# Reading side-chain changes in a minibinder

The target is a polymerase nucleotidyl transferase domain-containing protein from Actinomycetota.

Target sequence: MAAPSSASELATIARKTDADVREARARLVSAVRAAHRAGMTQTEIATQIGRSQPEVSRLLHFHGTTPLARCLRARRAEVTKCIKEAGGSNVRVFGSVATGKDHQDSDIDLLFQMDHPMSLMELERLEARLETILGTSVDLVPDSAVAPYMRDRVLREAVPL

Starting binder sequence: MRAEDFKRVLRRVAAENPGQREPAERLLRMADRAQVAGRTQSNVSEEEVIRYFGLTRRRFDELLR

This is the structural model for those sequences.
């Protein structure tokens, strides 16, 4: 096998290698998420894939790398705490930020479970607080407010924050 | 109250009260999302709207027309 003969050829190999690594990683993440949705515990998943439970947890949680995704990740604890204090739980990211297709004008779409009934006024106040925390537009959607025709897609693409 | 009535009031508040435009418009977006999800009730009472926006009952009734 001949060595690369030019800087352009080396750069091409690097781009191909990086793409292959991303693709392989994405396959593992997808399989791990599917197993967890099917009811396998994180400990069971860790055993099956030969990894630690903390590594499985990282694979299951949101790890997007766009500017908005990084902003959201930097504030993960604050967002989670804010929603918990309002009576919510199970915070997830969906939409373009979850799929990595966001751009500078995208909203951060958040899904959560209402552990207690919340009025629209309470939801408005919570969304406004989250926008303050994140410094950008947020669409906050409780599980029960997802349109029936969108439910399967939204729940499938949703990633735990 | 009915989702259509709630949205009517919100549109009027946003149009007529500059200091309340942002929360009114946010509530409109939320109400629209709930309606797309098939809900005809807003889960909001008239008294909650009156209290939230600092309205009188008379003013609320006018906004609902």
């Amino acid at each position: 096998m001949a060595a690369p003969s030019s800087a352009s050829e080396l750069a091409t190999i690097a781009r191909k290698t990086d793409a292959d690594v991303r693709e392989a990683r994405a396959r593992l993440v997808s399989a791990v998420r599917a197993a967890h949705r099917a009811g396998m515990t994180q400990t069971e998943i860790a055993t099956q894939i030969g990894r630690s439970q903390p590594e499985v947890s990282r694979l299951l949680h949101f790890h997007g790398t766009t500017p908005l995704a990084r902003c959201l990740r930097a504030r993960r604890a604050e967002v989670t705490k804010c929603i918990k204090e309002a009576g919510g739980s199970n915070v997830r990211v969906f939409g373009s930020v979850a799929t990595g297709k966001d751009h500078q004008d995208s909203d951060i779409d958040l899904l959560f479970q209402m552990d207690h009934p919340m009025s629209l006024m309470e939801l408005e106040r919570l969304e406004a607080r989250l926008e303050t925390i994140l410094g950008t537009s947020v669409d906050l959607v409780p599980d029960s407010a997802v349109a029936p025709y969108m439910r399967d897609r939204v729940l499938r693409e949703a990633v735990p924050l | 109250m009915r989702a259509e009535d709630f949205k009517r009031v919100l549109r009027r508040v946003a149009a007529e009260n500059p200091g309340q435009r942002e929360p009114a418009e946010r509530l409109l977006r939320m109400a629209d999302r709930a309606q797309v999800a098939g809900r005809t009730q807003s889960n909001v009472s008239e008294e909650e709207v009156i209290r939230y926006f600092g309205l009188t009952r008379r003013r609320f009734d006018e906004l609902l027309r």

All structures and binding outcomes here are computed predictions, not laboratory measurements.

## 1. Met30Val

Q: Met30, on the binder's second helix, rests against target Leu123, Glu124 and Glu127. Is there any binding benefit from Met30Val?

A: None, it is a predicted liability, and the starting design stays. The candidate cannot be placed reliably on the target, so its contacts are unknown. Short, branched valine may lack the reach to fill methionine's place.

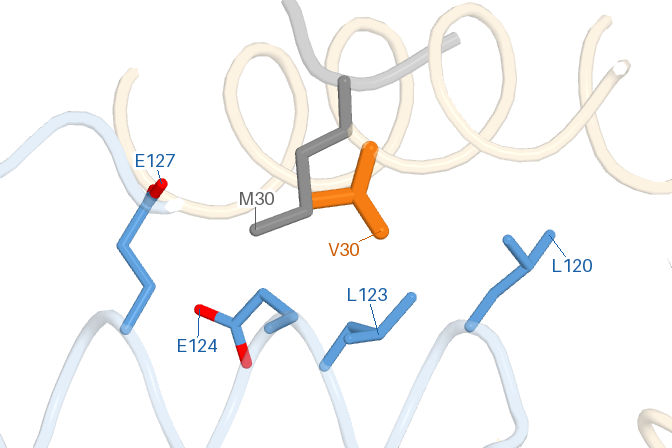
Met30Val, with the old side chain in gray, the new one in orange, and target Leu120, Leu123, Glu124 and Glu127 in blue. The close-ups each come from a single predicted structure, whose polar contacts are dashed; the description keeps to bonds found in a majority of the models.

## 2. Arg33Phe

Q: On the same helix, binder Arg33 forms a salt bridge with target Asp139 and touches Val141. Does Arg33Phe outperform the starting design at binding?

A: No, it is predicted to underperform and is dropped. No trustworthy bound arrangement emerges, but an aromatic ring may be a poor neighbor for the target's charged aspartate.

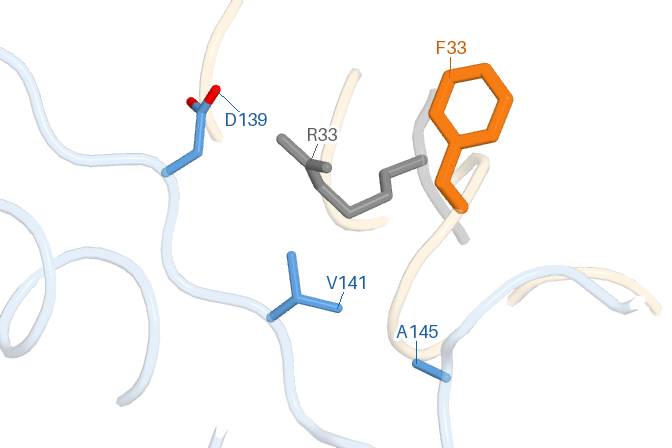
Arg33Phe beside target Asp139, Val141 and Ala145.

## 3. Asn43Thr

Q: Asn43, in a binder loop, only grazes target Ser119. Would you expect Asn43Thr to loosen the binder's hold?

A: No, the predicted hold is about the same, and Asn43 stays. Threonine brushes target Leu120 instead, apparently trading one marginal contact for another.

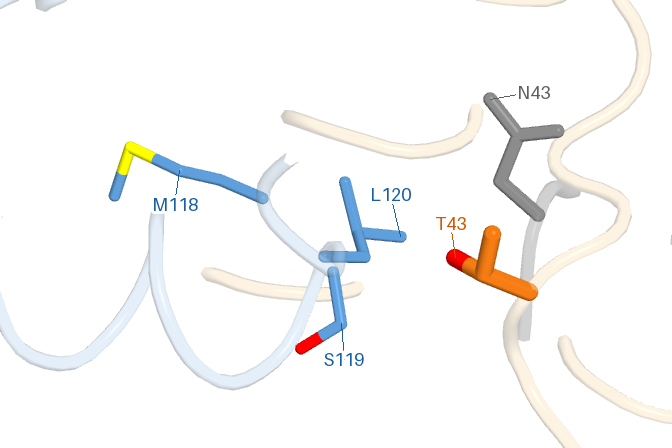
Asn43Thr beside target Met118, Ser119 and Leu120.

## 4. Ser42Leu

Q: Ser42, next door in the binder loop, has no consistent contact with the target. Does Ser42Leu bring any binding benefit?

A: Yes, a predicted benefit, making this the best design so far. Leu42 lightly touches target Leu120, while binder Phe6 loses contact with target Met121. Binder Asn43 gains hydrogen bonds from its side chain to the backbone of target Met118, and from its backbone to that of Leu120. Leucine probably helps by settling the loop where its neighbor can make these bonds.

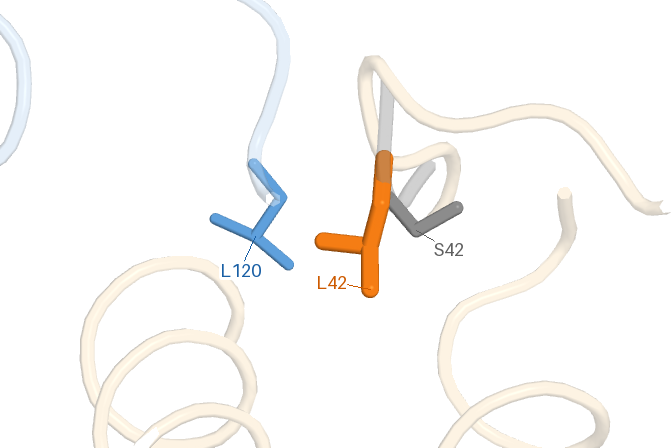
Ser42Leu beside target Leu120.

## 5. Arg33Glu

Q: Binder Arg33 now pairs with target Asp139 and lies against Val141 and Ala145. Does the charge reversal Arg33Glu outperform the best design so far?

A: No, they are predicted to perform alike, so Arg33 remains. Glu33 puts a negative charge near target Asp139, and binder Phe6 regains target Met121. The contacts do not readily explain this tolerance, which suggests the salt bridge is dispensable.

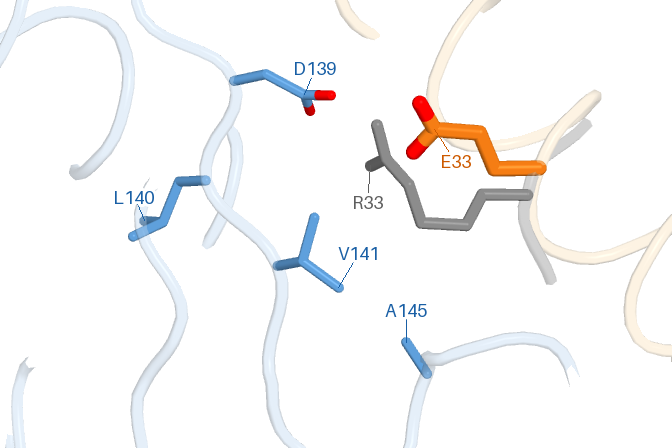
Arg33Glu beside target Asp139, Leu140, Val141 and Ala145.

## 6. Val36Met and Leu42Trp

Q: Val36, on the binder's second helix, leans on target Tyr149, and binder Leu42 skims target Leu120. Would you expect Val36Met with Leu42Trp to loosen the hold?

A: Yes, the modelled hold loosens, and neither change is kept. Met36 still meets Tyr149, Trp42 sits against Leu120, and binder Phe6 and Ala37 gain contacts. However, binder Asn43 loses its hydrogen bonds, and Val44 leaves target Met121. Added bulk may displace the loop, though neither change can be blamed alone.

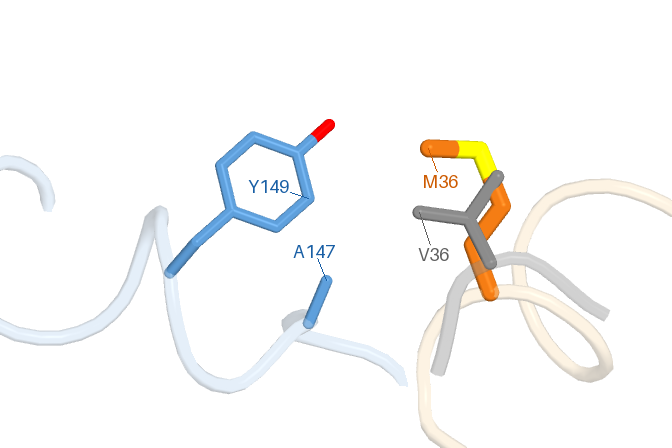
Val36Met beside target Ala147 and Tyr149.

## 7. Ala31Thr

Q: Ala31, on the binder's second helix, makes no lasting target contact. Is there any binding benefit from Ala31Thr?

A: No benefit and no harm are predicted, so Ala31 stays. Thr31 just reaches target Leu120. Binder Arg33 gains a salt bridge to target Glu127 but leaves Val141, and binder Val49 leaves target Met121. These shifts may cancel out.

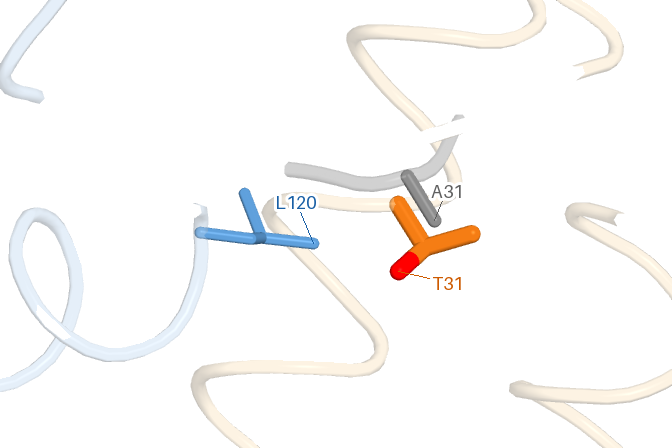
Ala31Thr beside target Leu120.

## 8. Arg26Asp

Q: Arg26, on the binder's second helix, lies along target Glu124, Glu127 and Ala128, forming salt bridges with Glu124, Glu127 and Glu131. Does Arg26Asp outperform the best design so far?

A: No, it underperforms in the prediction and is set aside. Aspartate gives up the packing and brings a negative charge close to those same glutamates. Attraction to this acidic stretch of helix probably turns into repulsion.

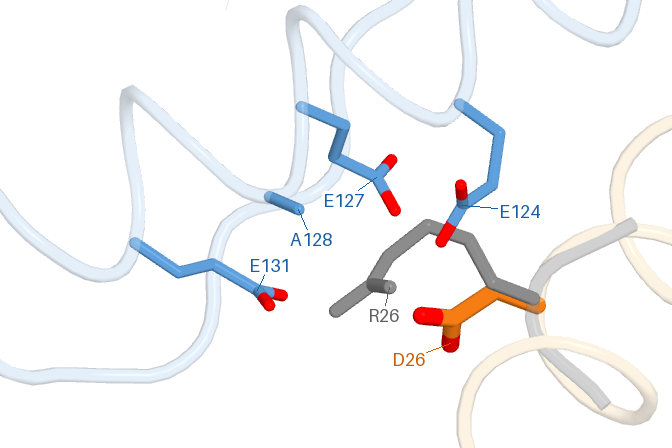
Arg26Asp beside target Glu124, Glu127, Ala128 and Glu131.

## 9. Asn43Ile

Q: Binder Asn43 now touches target Ser119 and hydrogen-bonds to the backbone at Met118 and Leu120. Would you expect Asn43Ile to loosen the hold?

A: Yes, the predicted hold loosens greatly, and Asn43 stays. Ile43 retains only the backbone bond to Leu120. Its hydrocarbon side chain cannot hydrogen-bond to Met118, and its branching may fit poorly now that the loop lies against the target.

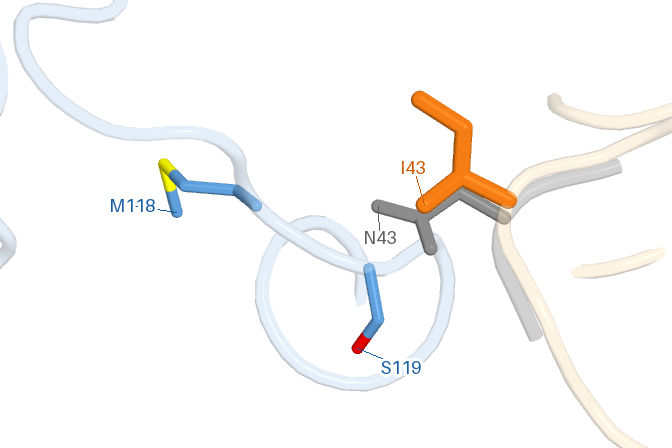
Asn43Ile beside target Met118 and Ser119.

## 10. Asn43Leu

Q: Leucine is closer in shape to binder Asn43, which engages target Met118, Ser119 and Leu120. Does Asn43Leu offer any binding benefit?

A: None, it is a predicted liability and is not kept. Leu43 nestles against target Pro117, Met118 and Ser119 and keeps the backbone bond to Leu120, while binder Phe6 regains target Met121. The added packing apparently cannot replace asparagine's side-chain hydrogen bond.

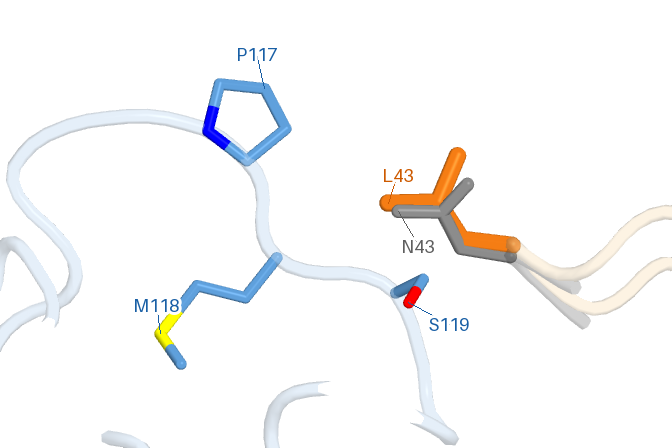
Asn43Leu beside target Pro117, Met118 and Ser119.

## 11. Val36Ala

Q: Binder Val36 rests on target Tyr149. Does Val36Ala outperform the best design so far at binding?

A: Yes, it is predicted to outperform, and it is carried forward with Ser42Leu. Ala36 leaves Tyr149 and only brushes target Ala147 and Pro148, while binder Ala37 gains contact with target Ala145. A smaller side chain may let this end of the helix sit more snugly.

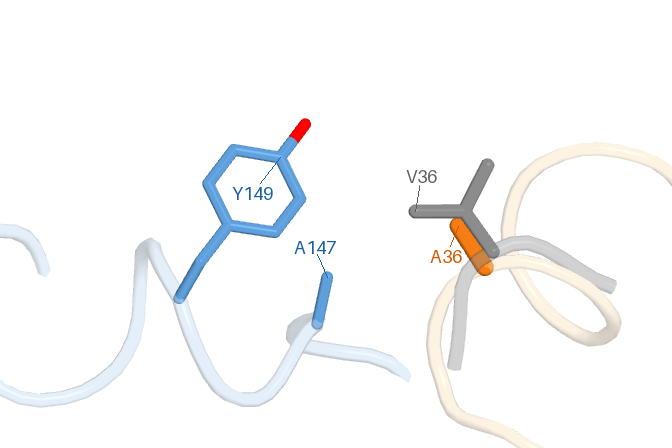
Val36Ala beside target Ala147 and Tyr149.

## 12. Met30Lys

Q: Binder Met30 now contacts target Leu120, Leu123, Glu124 and Glu127. Would you expect Met30Lys to loosen the hold?

A: Yes, the computed hold loosens, so Met30 stays. Lysine still touches the leucines and forms salt bridges with the glutamates. However, binder Arg26 loses its packing against target Glu127 and Ala128, and binder Ala37 leaves target Ala145. The new ion pairs may not repay the cost of partly burying a charge and disturbing its neighbors.

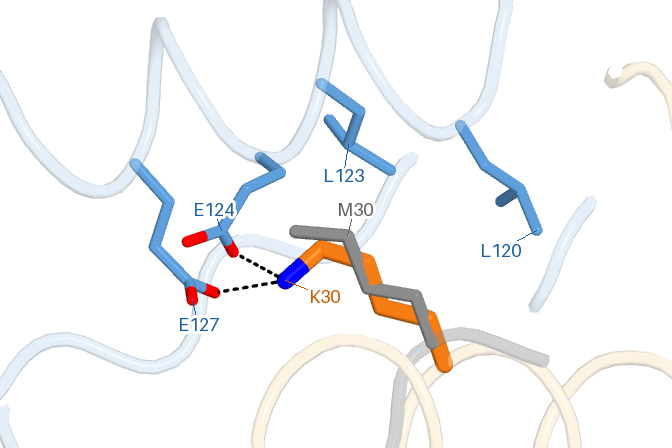
Met30Lys beside target Leu120, Leu123, Glu124 and Glu127.

## 13. Pro23Lys

Q: Pro23, early in the binder's second helix, makes glancing contact with target Glu124. Is there any binding benefit from Pro23Lys?

A: The prediction shows neither benefit nor harm, and Pro23 remains. Lys23 also just grazes Glu124 and forms no salt bridge. Merely placing an opposite charge nearby seems to add little.

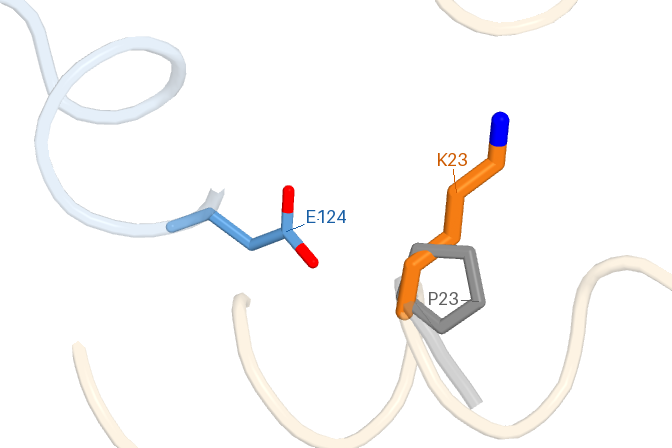
Pro23Lys beside target Glu124.

## 14. Phe53Leu

Q: Phe53, on the binder's third helix, lightly touches target Met121. Does Phe53Leu outperform the best design so far?

A: No, it is predicted to underperform by a wide margin and is dropped. Leu53 makes no stable target contact, but losing so light a touch hardly explains the result. The aromatic ring may also support the packing of the binder's own helices.

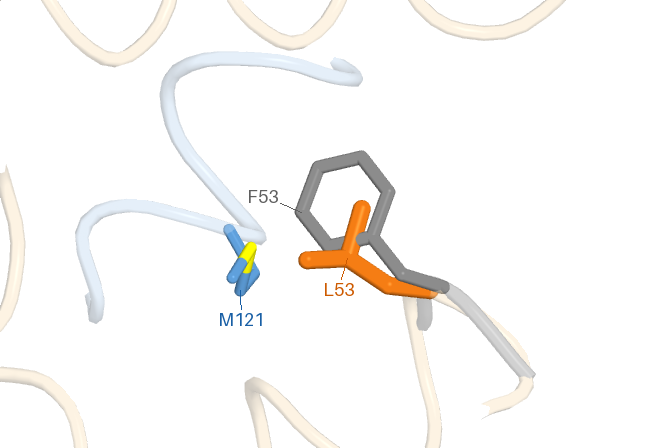
Phe53Leu beside target Met121.

## 15. Arg33Asn and Asn43Phe

Q: Binder Arg33 meets target Asp139, Val141 and Ala145, while binder Asn43 engages target Met118, Ser119 and Leu120. Would you expect Arg33Asn with Asn43Phe to loosen the hold?

A: Yes, the modelled hold loosens sharply, and both changes are discarded. Asn33 merely skims Ala145. Phe43 covers target Pro117, Met118 and Ser119, keeping the backbone bond to Leu120 but losing the hydrogen bond to Met118. Target Met121 gains binder Phe6 and Glu48 as neighbors and loses Val49. The missing hydrogen bond plausibly contributes, but the two changes cannot be separated.

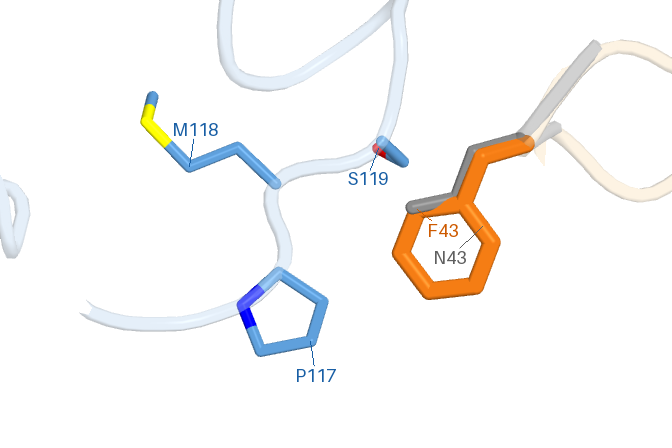
Asn43Phe beside target Pro117, Met118 and Ser119.

## 16. Ala34Glu and Tyr52Gly

Q: Ala34, on the binder's second helix, has no regular target contact. Tyr52, on its third, lies against target Met121 and Arg125 and hydrogen-bonds to Glu124. Is there any binding benefit from Ala34Glu with Tyr52Gly?

A: Yes, a predicted benefit, and both join the best design so far. Glu34 grazes target Leu120 and Ala145, and Gly52 scarcely reaches Met121. Binder Phe53 now settles against Met121 as Val49 leaves it. Binder Arg26 and Met30 lose packing with target Glu127 and Leu120, respectively. Removing tyrosine may make room for Phe53, but the contacts do not clearly explain the gain, and neither change is tested alone.

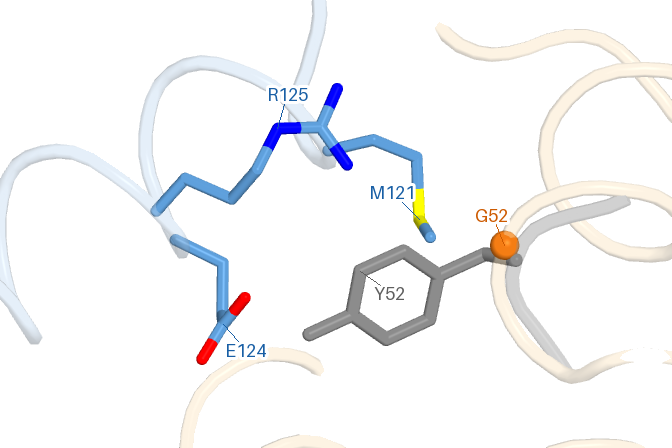
Tyr52Gly beside target Met121, Glu124 and Arg125.

## 17. Arg33Phe

Q: Binder Arg33 still pairs with target Asp139 and touches Val141 and Ala145. In this altered setting, does Arg33Phe outperform the best design so far?

A: No, it is again predicted to underperform, and Arg33 stays. The ring contacts target Val141, Ala145, Val146 and Met150. Binder Arg26 and Met30 recover their lost packing, and Ala37 shifts from target Ala145 to Ala147. Since glutamate is tolerated here, the position may prefer a flexible, polar side chain of either charge.

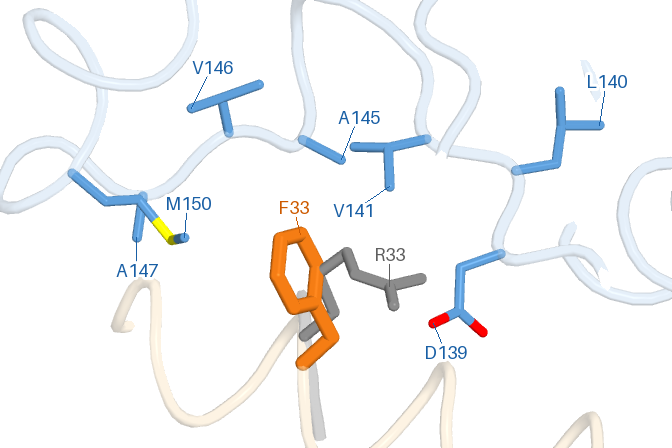
Arg33Phe beside target residues including Asp139, Val141, Ala145, Val146 and Met150.

## 18. Phe53Trp

Q: Binder Phe53 now rests against target Met121. Would you expect Phe53Trp to loosen the hold?

A: No, the predicted hold is essentially unchanged, so Phe53 stays. Tryptophan meets Met121 too, suggesting that either aromatic side chain can serve.

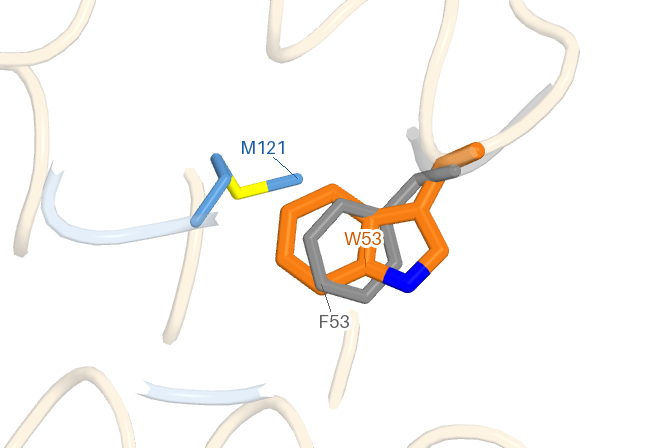
Phe53Trp beside target Met121.

## What this target wants from a binder

The best design overall carries Ala34Glu, Val36Ala, Ser42Leu and Tyr52Gly. Its predicted binding is far better than that of the starting design, and its interface is modelled with confidence.

Final binder sequence: MRAEDFKRVLRRVAAENPGQREPAERLLRMADREQAAGRTQLNVSEEEVIRGFGLTRRRFDELLR

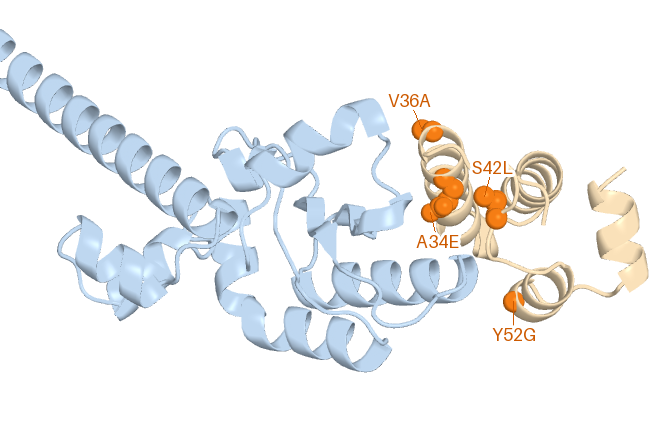
The final complex, with the target in pale blue, the binder in pale orange, and side chains that differ from the start as orange spheres.

Along the target's acidic helix, the predictions favor a long, positive side chain at binder position 26, where arginine reaches target Glu124, Glu127 and Glu131. At position 30 they favor long, uncharged methionine over valine or lysine. Target Leu120 and Met121 form a hydrophobic patch covered by binder Phe6, Leu27, Leu42, Val44 and Phe53, with an aromatic ring preferred at 53.

In the binder loop, the predictions favor Leu42 beside Asn43, whose small amide hydrogen-bonds to the target backbone. They also favor a small residue at 36, a flexible polar one at 33, and Glu34 with Gly52 as a pair. They argue against negative charge at 26, phenylalanine at 33, enlarging 36 and 42 together, and trading the hydrogen bond of Asn43 for hydrophobic bulk.